# Mutational analysis of a minibinder against an Amycolatopsis cellulose-binding protein

The target was a cellulose-binding protein from Amycolatopsis, possibly a single domain of it.

Target sequence: MPTVLRQISTSASPTTAAPKTTAATSQTQVAAPPAPVASCTVHYAVTDQWNNGFTAGVAVTNTGNQTIEPWTAGWTFTAGQRVTHSWNGDYSQSGSRVTMKAVSYNLTLAPGATVNIGFNGAFDHGNPTPVGFTLNGASCGTN

Starting minibinder sequence: DFLRAFLDVFLRVRILPDRREARRRARELVLAQAEEQGLDPSDFDLDAFVSFLVFGPHFDSEEQAREVLRDYLRKYGLIQ

Modelled complex:
Amino acid sequence: MPTVLRQISTSASPTTAAPKTTAATSQTQVAAPPAPVASCTVHYAVTDQWNNGFTAGVAVTNTGNQTIEPWTAGWTFTAGQRVTHSWNGDYSQSGSRVTMKAVSYNLTLAPGATVNIGFNGAFDHGNPTPVGFTLNGASCGTN
Amino acid sequence: DFLRAFLDVFLRVRILPDRREARRRARELVLAQAEEQGLDPSDFDLDAFVSFLVFGPHFDSEEQAREVLRDYLRKYGLIQ
């Protein structure tokens, strides 16, 4: 018996399928939606800095209740910084946006677990903390 | 063994209590290993590699350290 039990479509028969077009329901402005509770937190620290180069650590914690596999972290530099080397993550960068993907030995990020990403980078005009930290597209809190 | 040589540097400098001394010592050891292995230090970013060895990954075991170091060396063209 194959495991098709993931179908939860019976949990309350959608009596009147208000058409699934209620995908646009997110446009209902009856009340402002509550601010989403972040399901991840990030601690960012520059651990070494030299002439035009730096090393930083990015500790990403899954504070949600679901396992993430594979994880992808992201952030936005604000002063033209560039990643040059990474470990515990494979980076790509488009302009100021960095994407950091899990590597073969750390694909899984269980609830409550932390991945410690590291990288070397370059900068020209200062090295402020990045903004816009995400985990699989969801915004993370910072600490 | 190229990986083993830099692993020994990695493990040796991470236990030093003074970060300035660890960085200085790591640089000395990396340059010595590069010379022994016939690797030209100008073919990689020495300051970044030294910083990686001293300030980079946290690890709880030699096997974890080996994994991270191998991945770094392979990715940035220091081995193969």
């Amino acid at each position: 018996m194959p495991t098709v039990l993931r179908q939860i479509s019976t949990s309350a028969s959608p009596t009147t399928a208000a058409p699934k077009t209620t995908a646009a329901t997110s446009q209902t402005q009856v009340a402002a939606p509550p601010a989403p509770v972040a399901s991840c937190t990030v601690h960012y620290a520059v651990t070494d800095q030299w002439n035009n180069g730096f090393t930083a650590g990015v500790a990403v914690t899954n504070t949600g209740n679901q396992t993430i596999e594979p994880w992808t972290a992201g952030w936005t530099f604000t002063a033209g910084q560039r990643v040059t080397h990474s470990w515990n993550g494979d980076y790509s960068q488009s302009g100021s946006r960095v994407t950091m993907k899990a590597v073969s030995y750390n694909l899984t990020l269980a609830p409550g677990a932390t991945v410690n990403i590291g990288f070397n980078g370059a900068f020209d005009h200062g090295n402020p903390t990045p903004v816009g930290f995400t985990l699989n597209g969801a915004s993370c809190g910072t600490n | 063994d190229f990986l083993r040589a830099f692993l020994d540097v990695f493990l040796r400098v991470r236990i030093l209590p003074d970060r300035r001394e660890a960085r200085r010592r790591a640089r000395e050891l990396v340059l010595a290993q590069a010379e022994e292995q016939g690797l030209d230090p100008s073919d990689f970013d020495l300051d970044a590699f030294v910083s990686f060895l001293v300030f980079g990954p946290h690890f709880d075991s030699e096997e974890q350290a080996r994994e991270v170091l191998r991945d770094y060396l392979r990715k940035y063209g220091l081995i193969q």

All structures were predicted, and every binding outcome was inferred from them rather than measured.

## Binder helices 3 and 4

The first variant, with glutamate in place of Asp47 in binder helix 3, was a poorer predicted binder than the starting sequence. Aspartate had rested against target Trp50, whereas glutamate only grazed it. Binder Ala48 also lost contact with that ring, and binder Tyr72 lost its hydrogen bond to target Asn120, although new contacts formed with target His85 and Tyr105. Since the charge was conserved, the extra length was the likely difficulty.

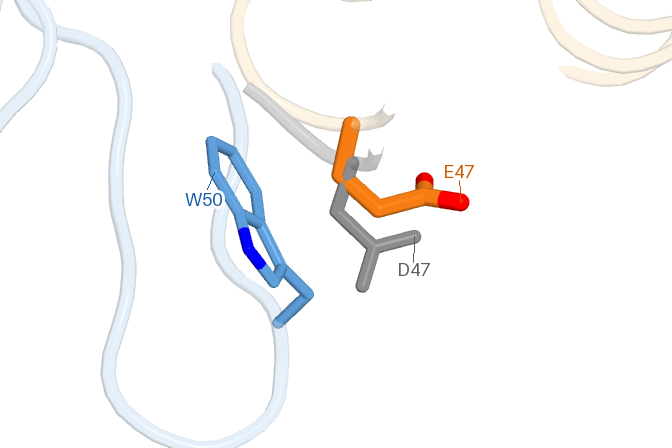
Glutamate (orange) in place of binder Asp47 (gray), with target Trp50 in blue. Throughout, dashed lines are the polar contacts of just the one model drawn; the text goes by what most predictions agree on, which may be fewer bonds.

With phenylalanine in place of Ser51, a turn further along helix 3, the design was predicted to bind far worse. The serine had hydrogen-bonded to target Asp48 and Thr55 while lying against Trp50. The variant could not be placed reliably on the target, so its contacts were unknown, but a bulky ring with no hydroxyl probably suited this small polar site badly.

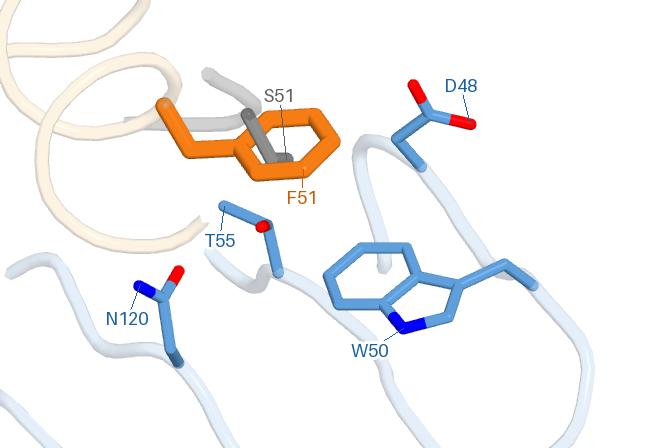
Phenylalanine in place of binder Ser51, with target Asp48, Trp50, Thr55 and Asn120.

Alanine in place of Glu67, in helix 4, gave a far better predicted binder. Glutamate had touched target Tyr105, whereas alanine made no persistent contact. Binder Arg23 settled against target Asp48, while some contacts with target Trp87 and Asn120 were lost. These changes did not readily explain the gain, which may have come from alanine's high helix propensity or the removal of a negative charge. This variant became the parent sequence.

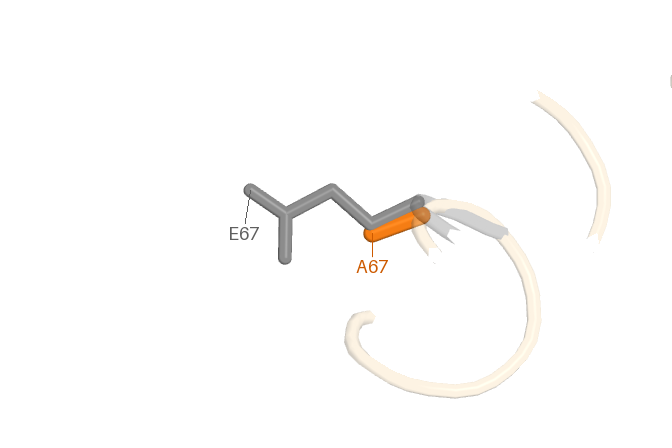
Alanine in place of binder Glu67, with the earlier binder superimposed on the new pose and no target residue near enough to show.

## The binder loop and the contacts around target Asp48

Glycine in place of Pro57, in the loop after helix 3, was predicted to bind worse than the new parent sequence. Proline had lain against target Trp87, and glycine kept no lasting hold on the target. Trp87 instead gained a hydrogen bond to the backbone of binder Gly56 and a contact with binder Val68. These apparently did not make up for the proline ring, which both restrains a loop and offers a compact surface to an aromatic partner.

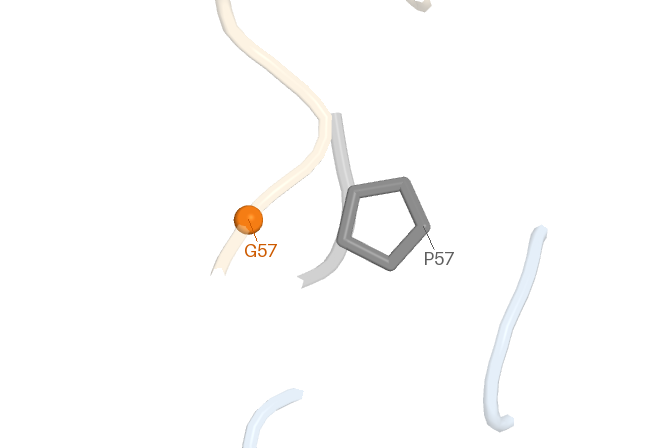
Glycine in place of binder Pro57, with the earlier binder superimposed on the new pose and no target residue near enough to show.

A much poorer predicted binder resulted from glutamate in place of Arg23, in helix 2. Arginine had formed a salt bridge with target Asp48, and the mutation put a negative charge beside that carboxylate. The backbone hydrogen bond from binder Ala48 to target Asn120 also disappeared, although binder Tyr72 regained its hydrogen bond there. The exchange of attraction for repulsion plausibly accounted for the decline.

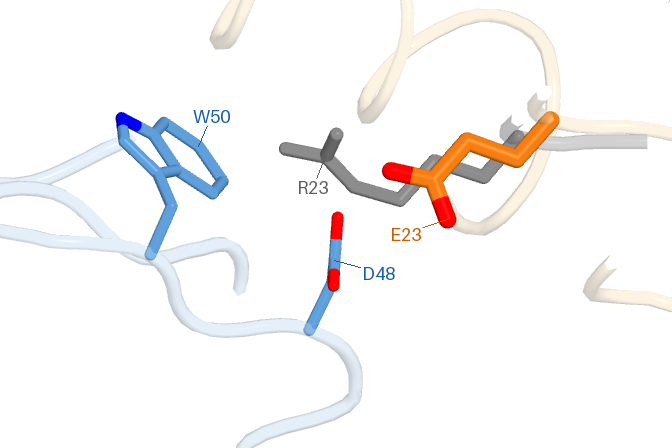
Glutamate in place of binder Arg23, with target Asp48 and Trp50.

The variant with lysine in place of Phe55, at the end of helix 3, was predicted to bind far worse. The phenyl ring had covered target Thr47 and Asp48; lysine reached only Asp48, and the binder shifted on the target. No salt bridge appeared despite the opposite charges, suggesting that a broad nonpolar surface served this position better than a flexible cation.

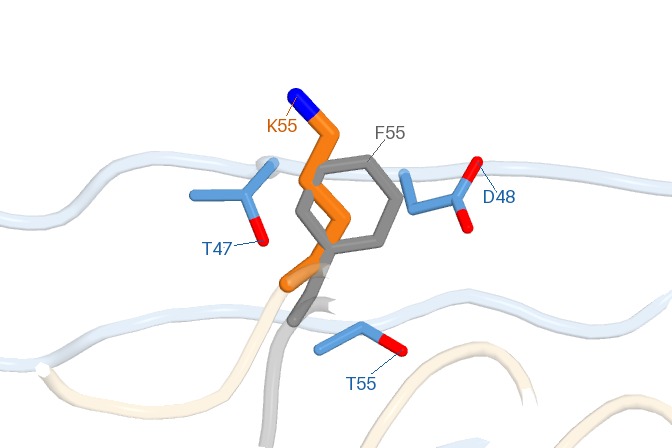
Lysine in place of binder Phe55, with target Thr47, Asp48 and Thr55.

Leucine in place of Gly56, in the loop, made the design a far poorer predicted binder. Glycine had only brushed target Trp87, and leucine made fuller contact with it. However, the binder moved, separating its Pro57 from Trp87 and its Ala48 from target Trp50, and breaking the hydrogen bond between binder Ser51 and target Asp48. The added side chain seemed to fit only at the expense of the surrounding interface.

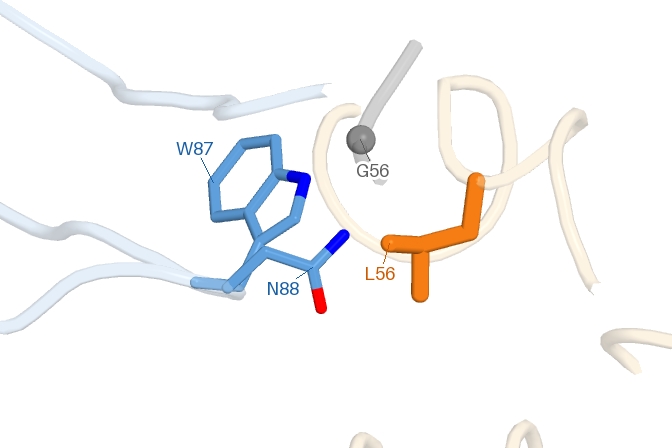
Leucine in place of binder Gly56, with target Trp87 and Asn88 and the earlier binder superimposed on the new pose.

With asparagine in place of Phe55, the binder was predicted to bind much worse. Asparagine retained the contact with target Thr47 but not that with Asp48, and binder Ala48 parted from target Trp50. Gains along helix 4, including a salt bridge from binder Lys75 to target Asp90, did not compensate. Like lysine, the small amide appeared unable to reproduce the coverage of the ring.

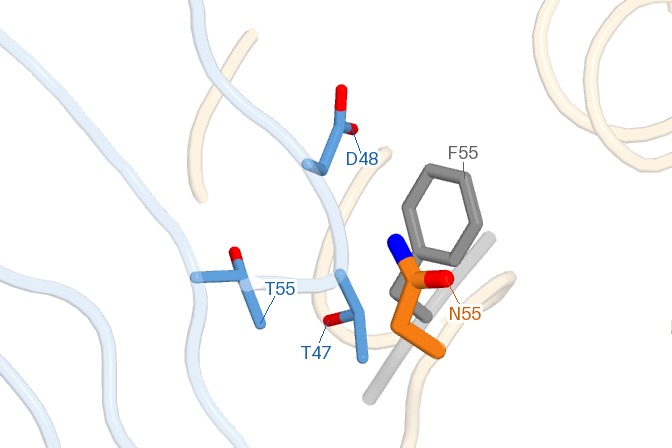
Asparagine in place of binder Phe55, with target Thr47, Asp48 and Thr55.

Phenylalanine in place of Pro57 in the binder loop produced a far poorer predicted binder. Although aromatic rings can stack, phenylalanine lost proline's contact with target Trp87 and found no stable alternative. The backbone of binder Gly56 gained a hydrogen bond to Trp87, while binder Arg23 lay less closely against target Asp48. Proline's shape therefore seemed to matter more than hydrophobicity alone.

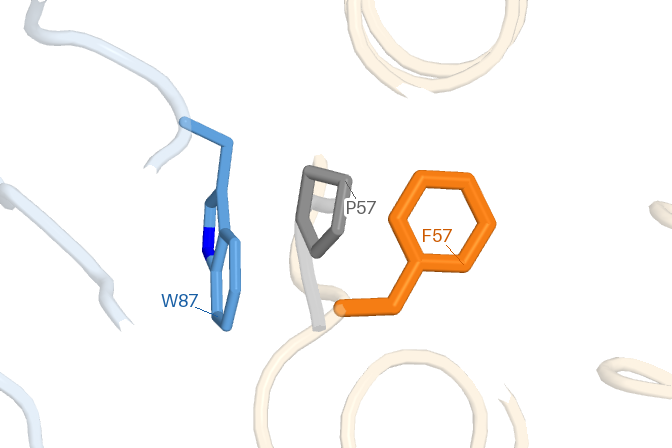
Phenylalanine in place of binder Pro57, with target Trp87.

The next variant carried proline in place of Arg23 and was predicted to bind far worse. The binder lost both the salt bridge and the close contact that this residue had made with target Asp48, and no other contacts changed. This suggested that losing the arginine was costly even without charge repulsion, although proline may also have strained helix 2.

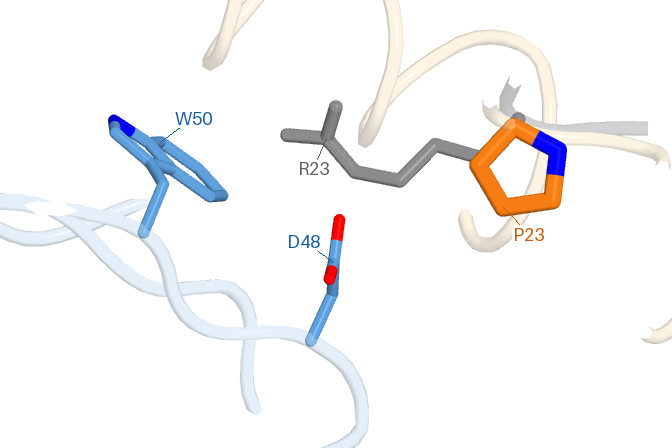
Proline in place of binder Arg23, with target Asp48 and Trp50.

Tyrosine in place of Arg23 also gave a much poorer predicted binder. No dependable bound arrangement emerged, so the tyrosine's contacts could not be assessed. Acidic, cyclic and aromatic replacements had all fared badly, consistent with a need for a long, positively charged side chain opposite target Asp48.

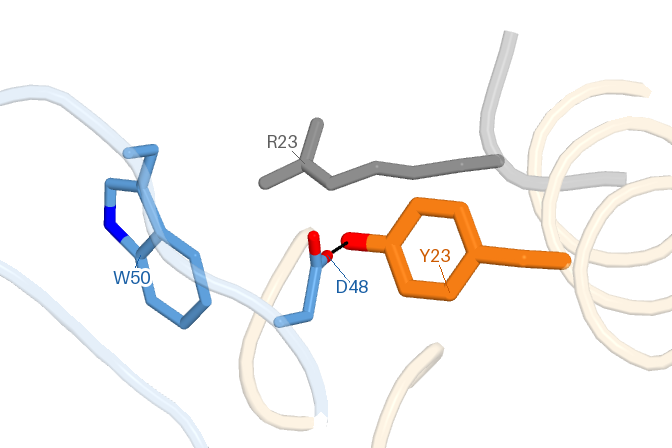
Tyrosine in place of binder Arg23, with target Asp48 and Trp50.

A binder with tryptophan in place of Pro57 was predicted to bind far worse than the parent sequence. Despite its size, the indole made only glancing contact with target Trp87. Binder Gly56, Val68 and Tyr72 all gained interactions with that residue, but the fit of binder Arg23 against target Asp48 loosened. The same loosening had accompanied glycine and phenylalanine, so Pro57 may have helped to orient the binder beyond its own contact.

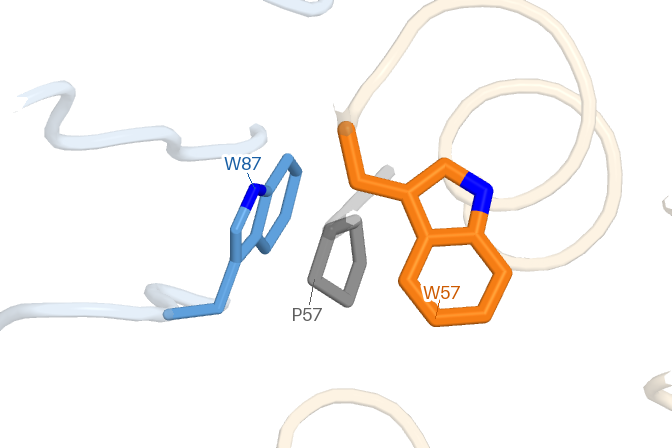
Tryptophan in place of binder Pro57, with target Trp87.

## The target's tryptophans and binder helix 1

Leucine in place of Asp47, in helix 3, yielded a far poorer predicted binder. Leucine lay against target Trp50 as aspartate had, and the only other change was an added contact between binder Ala48 and target Asn120. The contacts did not explain the result. The milder penalty for glutamate hinted that a carboxylate was useful here.

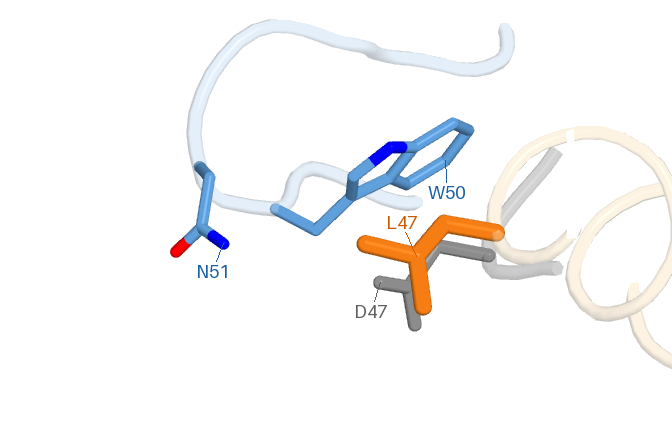
Leucine in place of binder Asp47, with target Trp50 and Asn51.

With tyrosine in place of Gly56 in the loop, the design was predicted to bind much worse. Where glycine had scarcely reached target Trp87, tyrosine engaged both Trp87 and Asn88 and hydrogen-bonded to the latter. Yet the binder was displaced: its Ala48 and Ser51 left target Trp50, and Ser51 lost its hydrogen bond to target Asp48. As with leucine, the local gain was apparently outweighed by the disturbance to helix 3.

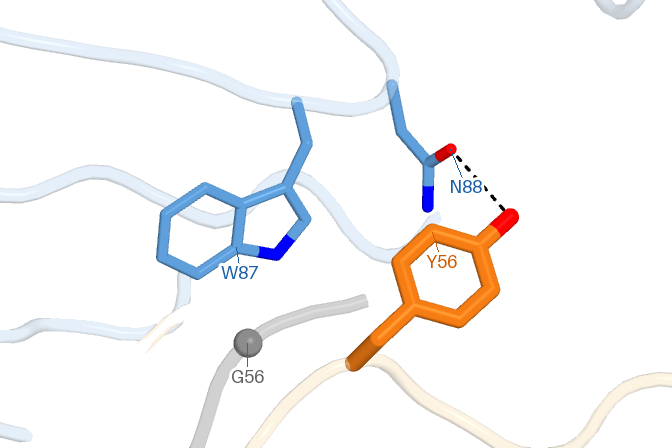
Tyrosine in place of binder Gly56, with target Trp87 and Asn88.

Glutamine in place of Ile15, in helix 1, yielded a better predicted binder. Neither residue made sustained contact with the target, and no contacts were gained or lost elsewhere, so the interface offered no explanation. A polar side chain without isoleucine's β-branching may have suited the binder's own helix better. The mutation was carried forward with Ala67 in the parent sequence.

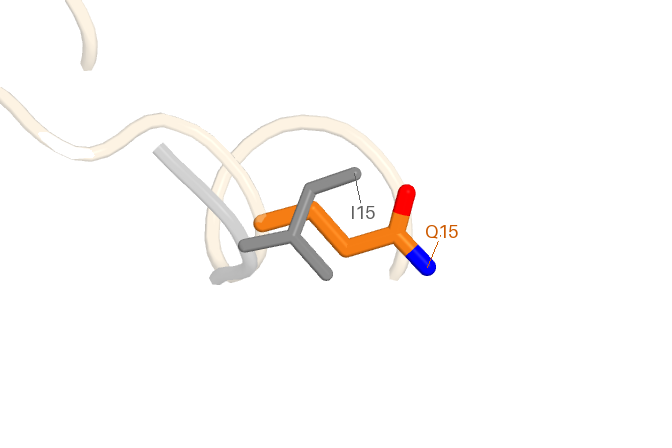
Glutamine in place of binder Ile15, with no target residue near enough to show.

Against this parent sequence, phenylalanine in place of Asp47 was predicted to bind far worse. Contact with target Trp50 persisted, but the binder changed position. Its Arg23 sat less snugly on target Asp48, its Phe52 left target His85, and its Asp71 approached the like-charged target Asp90. Together with the leucine variant, this suggested that lying beside a tryptophan did not make position 47 a good site for a hydrophobic residue.

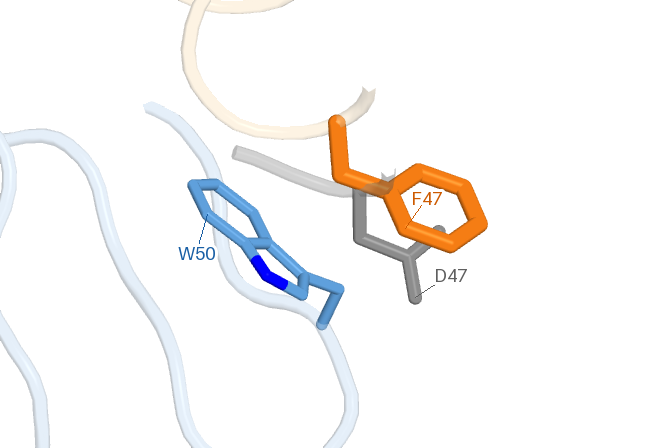
Phenylalanine in place of binder Asp47, with target Trp50.

## The target strands bearing Thr47 and His85

Asparagine in place of Phe55, now in the binder containing Gln15, again gave a far poorer predicted binder. This time the amide hydrogen-bonded to target Asp48 as well as touching Thr47, while binder Phe52 lost contact with target His85. Even an added hydrogen bond seemed an inadequate substitute for a ring lying across Thr47 and Asp48.

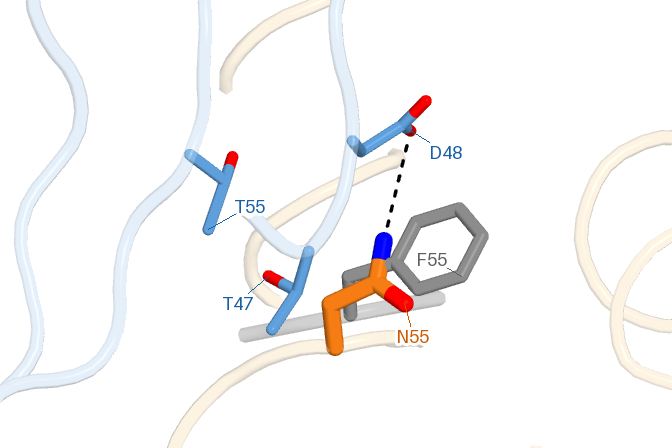
Asparagine in place of binder Phe55, with target Thr47, Asp48 and Thr55.

The variant with methionine in place of Asp71, in helix 4, was predicted to bind much worse. Aspartate had made only marginal contact with target His85, and the variant could not be positioned with any certainty. So slight a contact did not account for the outcome; the aspartate may instead have contributed through the binder's own structure or charge balance.

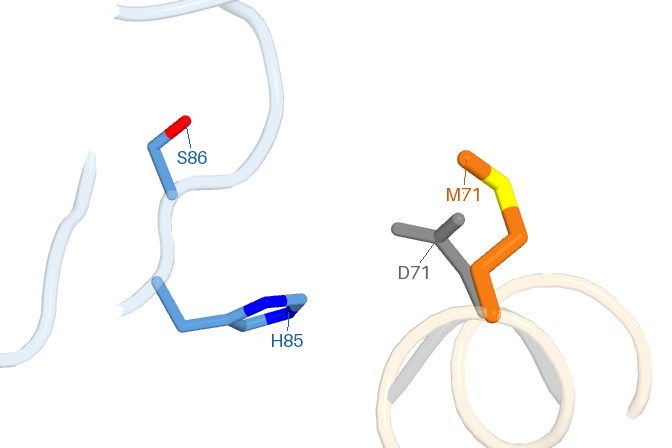
Methionine in place of binder Asp71, with target His85 and Ser86 and the variant superimposed on the earlier design's pose.

Leucine in place of Lys75, one turn further along helix 4, left the design a far poorer predicted binder. Both side chains rested against target His85, but only lysine hydrogen-bonded to target Tyr91. With no other contacts altered, the loss of the charged amino group was the most likely cause.

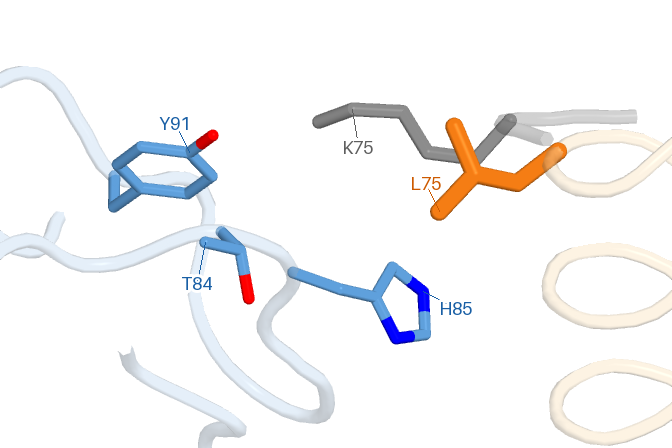
Leucine in place of binder Lys75, with target Thr84, His85 and Tyr91.

## The interface as a whole

The best design combined alanine in place of Glu67 with glutamine in place of Ile15. It was predicted to bind far better than the starting sequence, and its interface was modelled with confidence.

Final minibinder sequence: DFLRAFLDVFLRVRQLPDRREARRRARELVLAQAEEQGLDPSDFDLDAFVSFLVFGPHFDSEEQARAVLRDYLRKYGLIQ

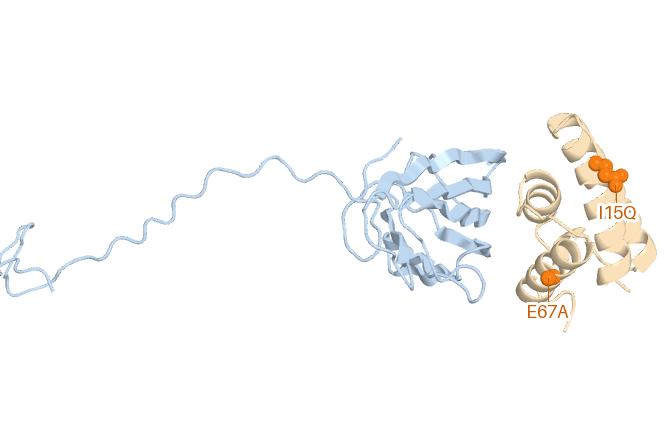
The final complex, with the target in pale blue, the binder in pale orange and the mutated side chains, Gln15 and Ala67, as orange spheres.

Around target Asp48, the predictions favored a long cation at binder position 23 for the salt bridge, a small hydroxyl at 51 to hydrogen-bond with target Asp48 and Thr55, and an aromatic ring at 55 spanning target Thr47 and Asp48. They preferred a short acidic residue at binder position 47 beside target Trp50, and a Gly56–Pro57 loop beside target Trp87. In helix 4, they favored lysine at 75, reaching target His85 and Tyr91, and aspartate over methionine at 71. Binder Ala48 (against target Trp50 and Asn120), Phe52 (against target His85 and Trp87) and Tyr72 (against target His85) completed the interface, but their preferences were not tested.

The predictions disfavored bulk at binder positions 51, 56 and 57, hydrophobic replacements for the charged interface residues, and removal of the Phe55 or Pro57 ring, even when new contacts appeared in exchange. They favored keeping that contact surface intact, with alanine at 67 and glutamine at 15, both helix-compatible residues that made no lasting contact with the target.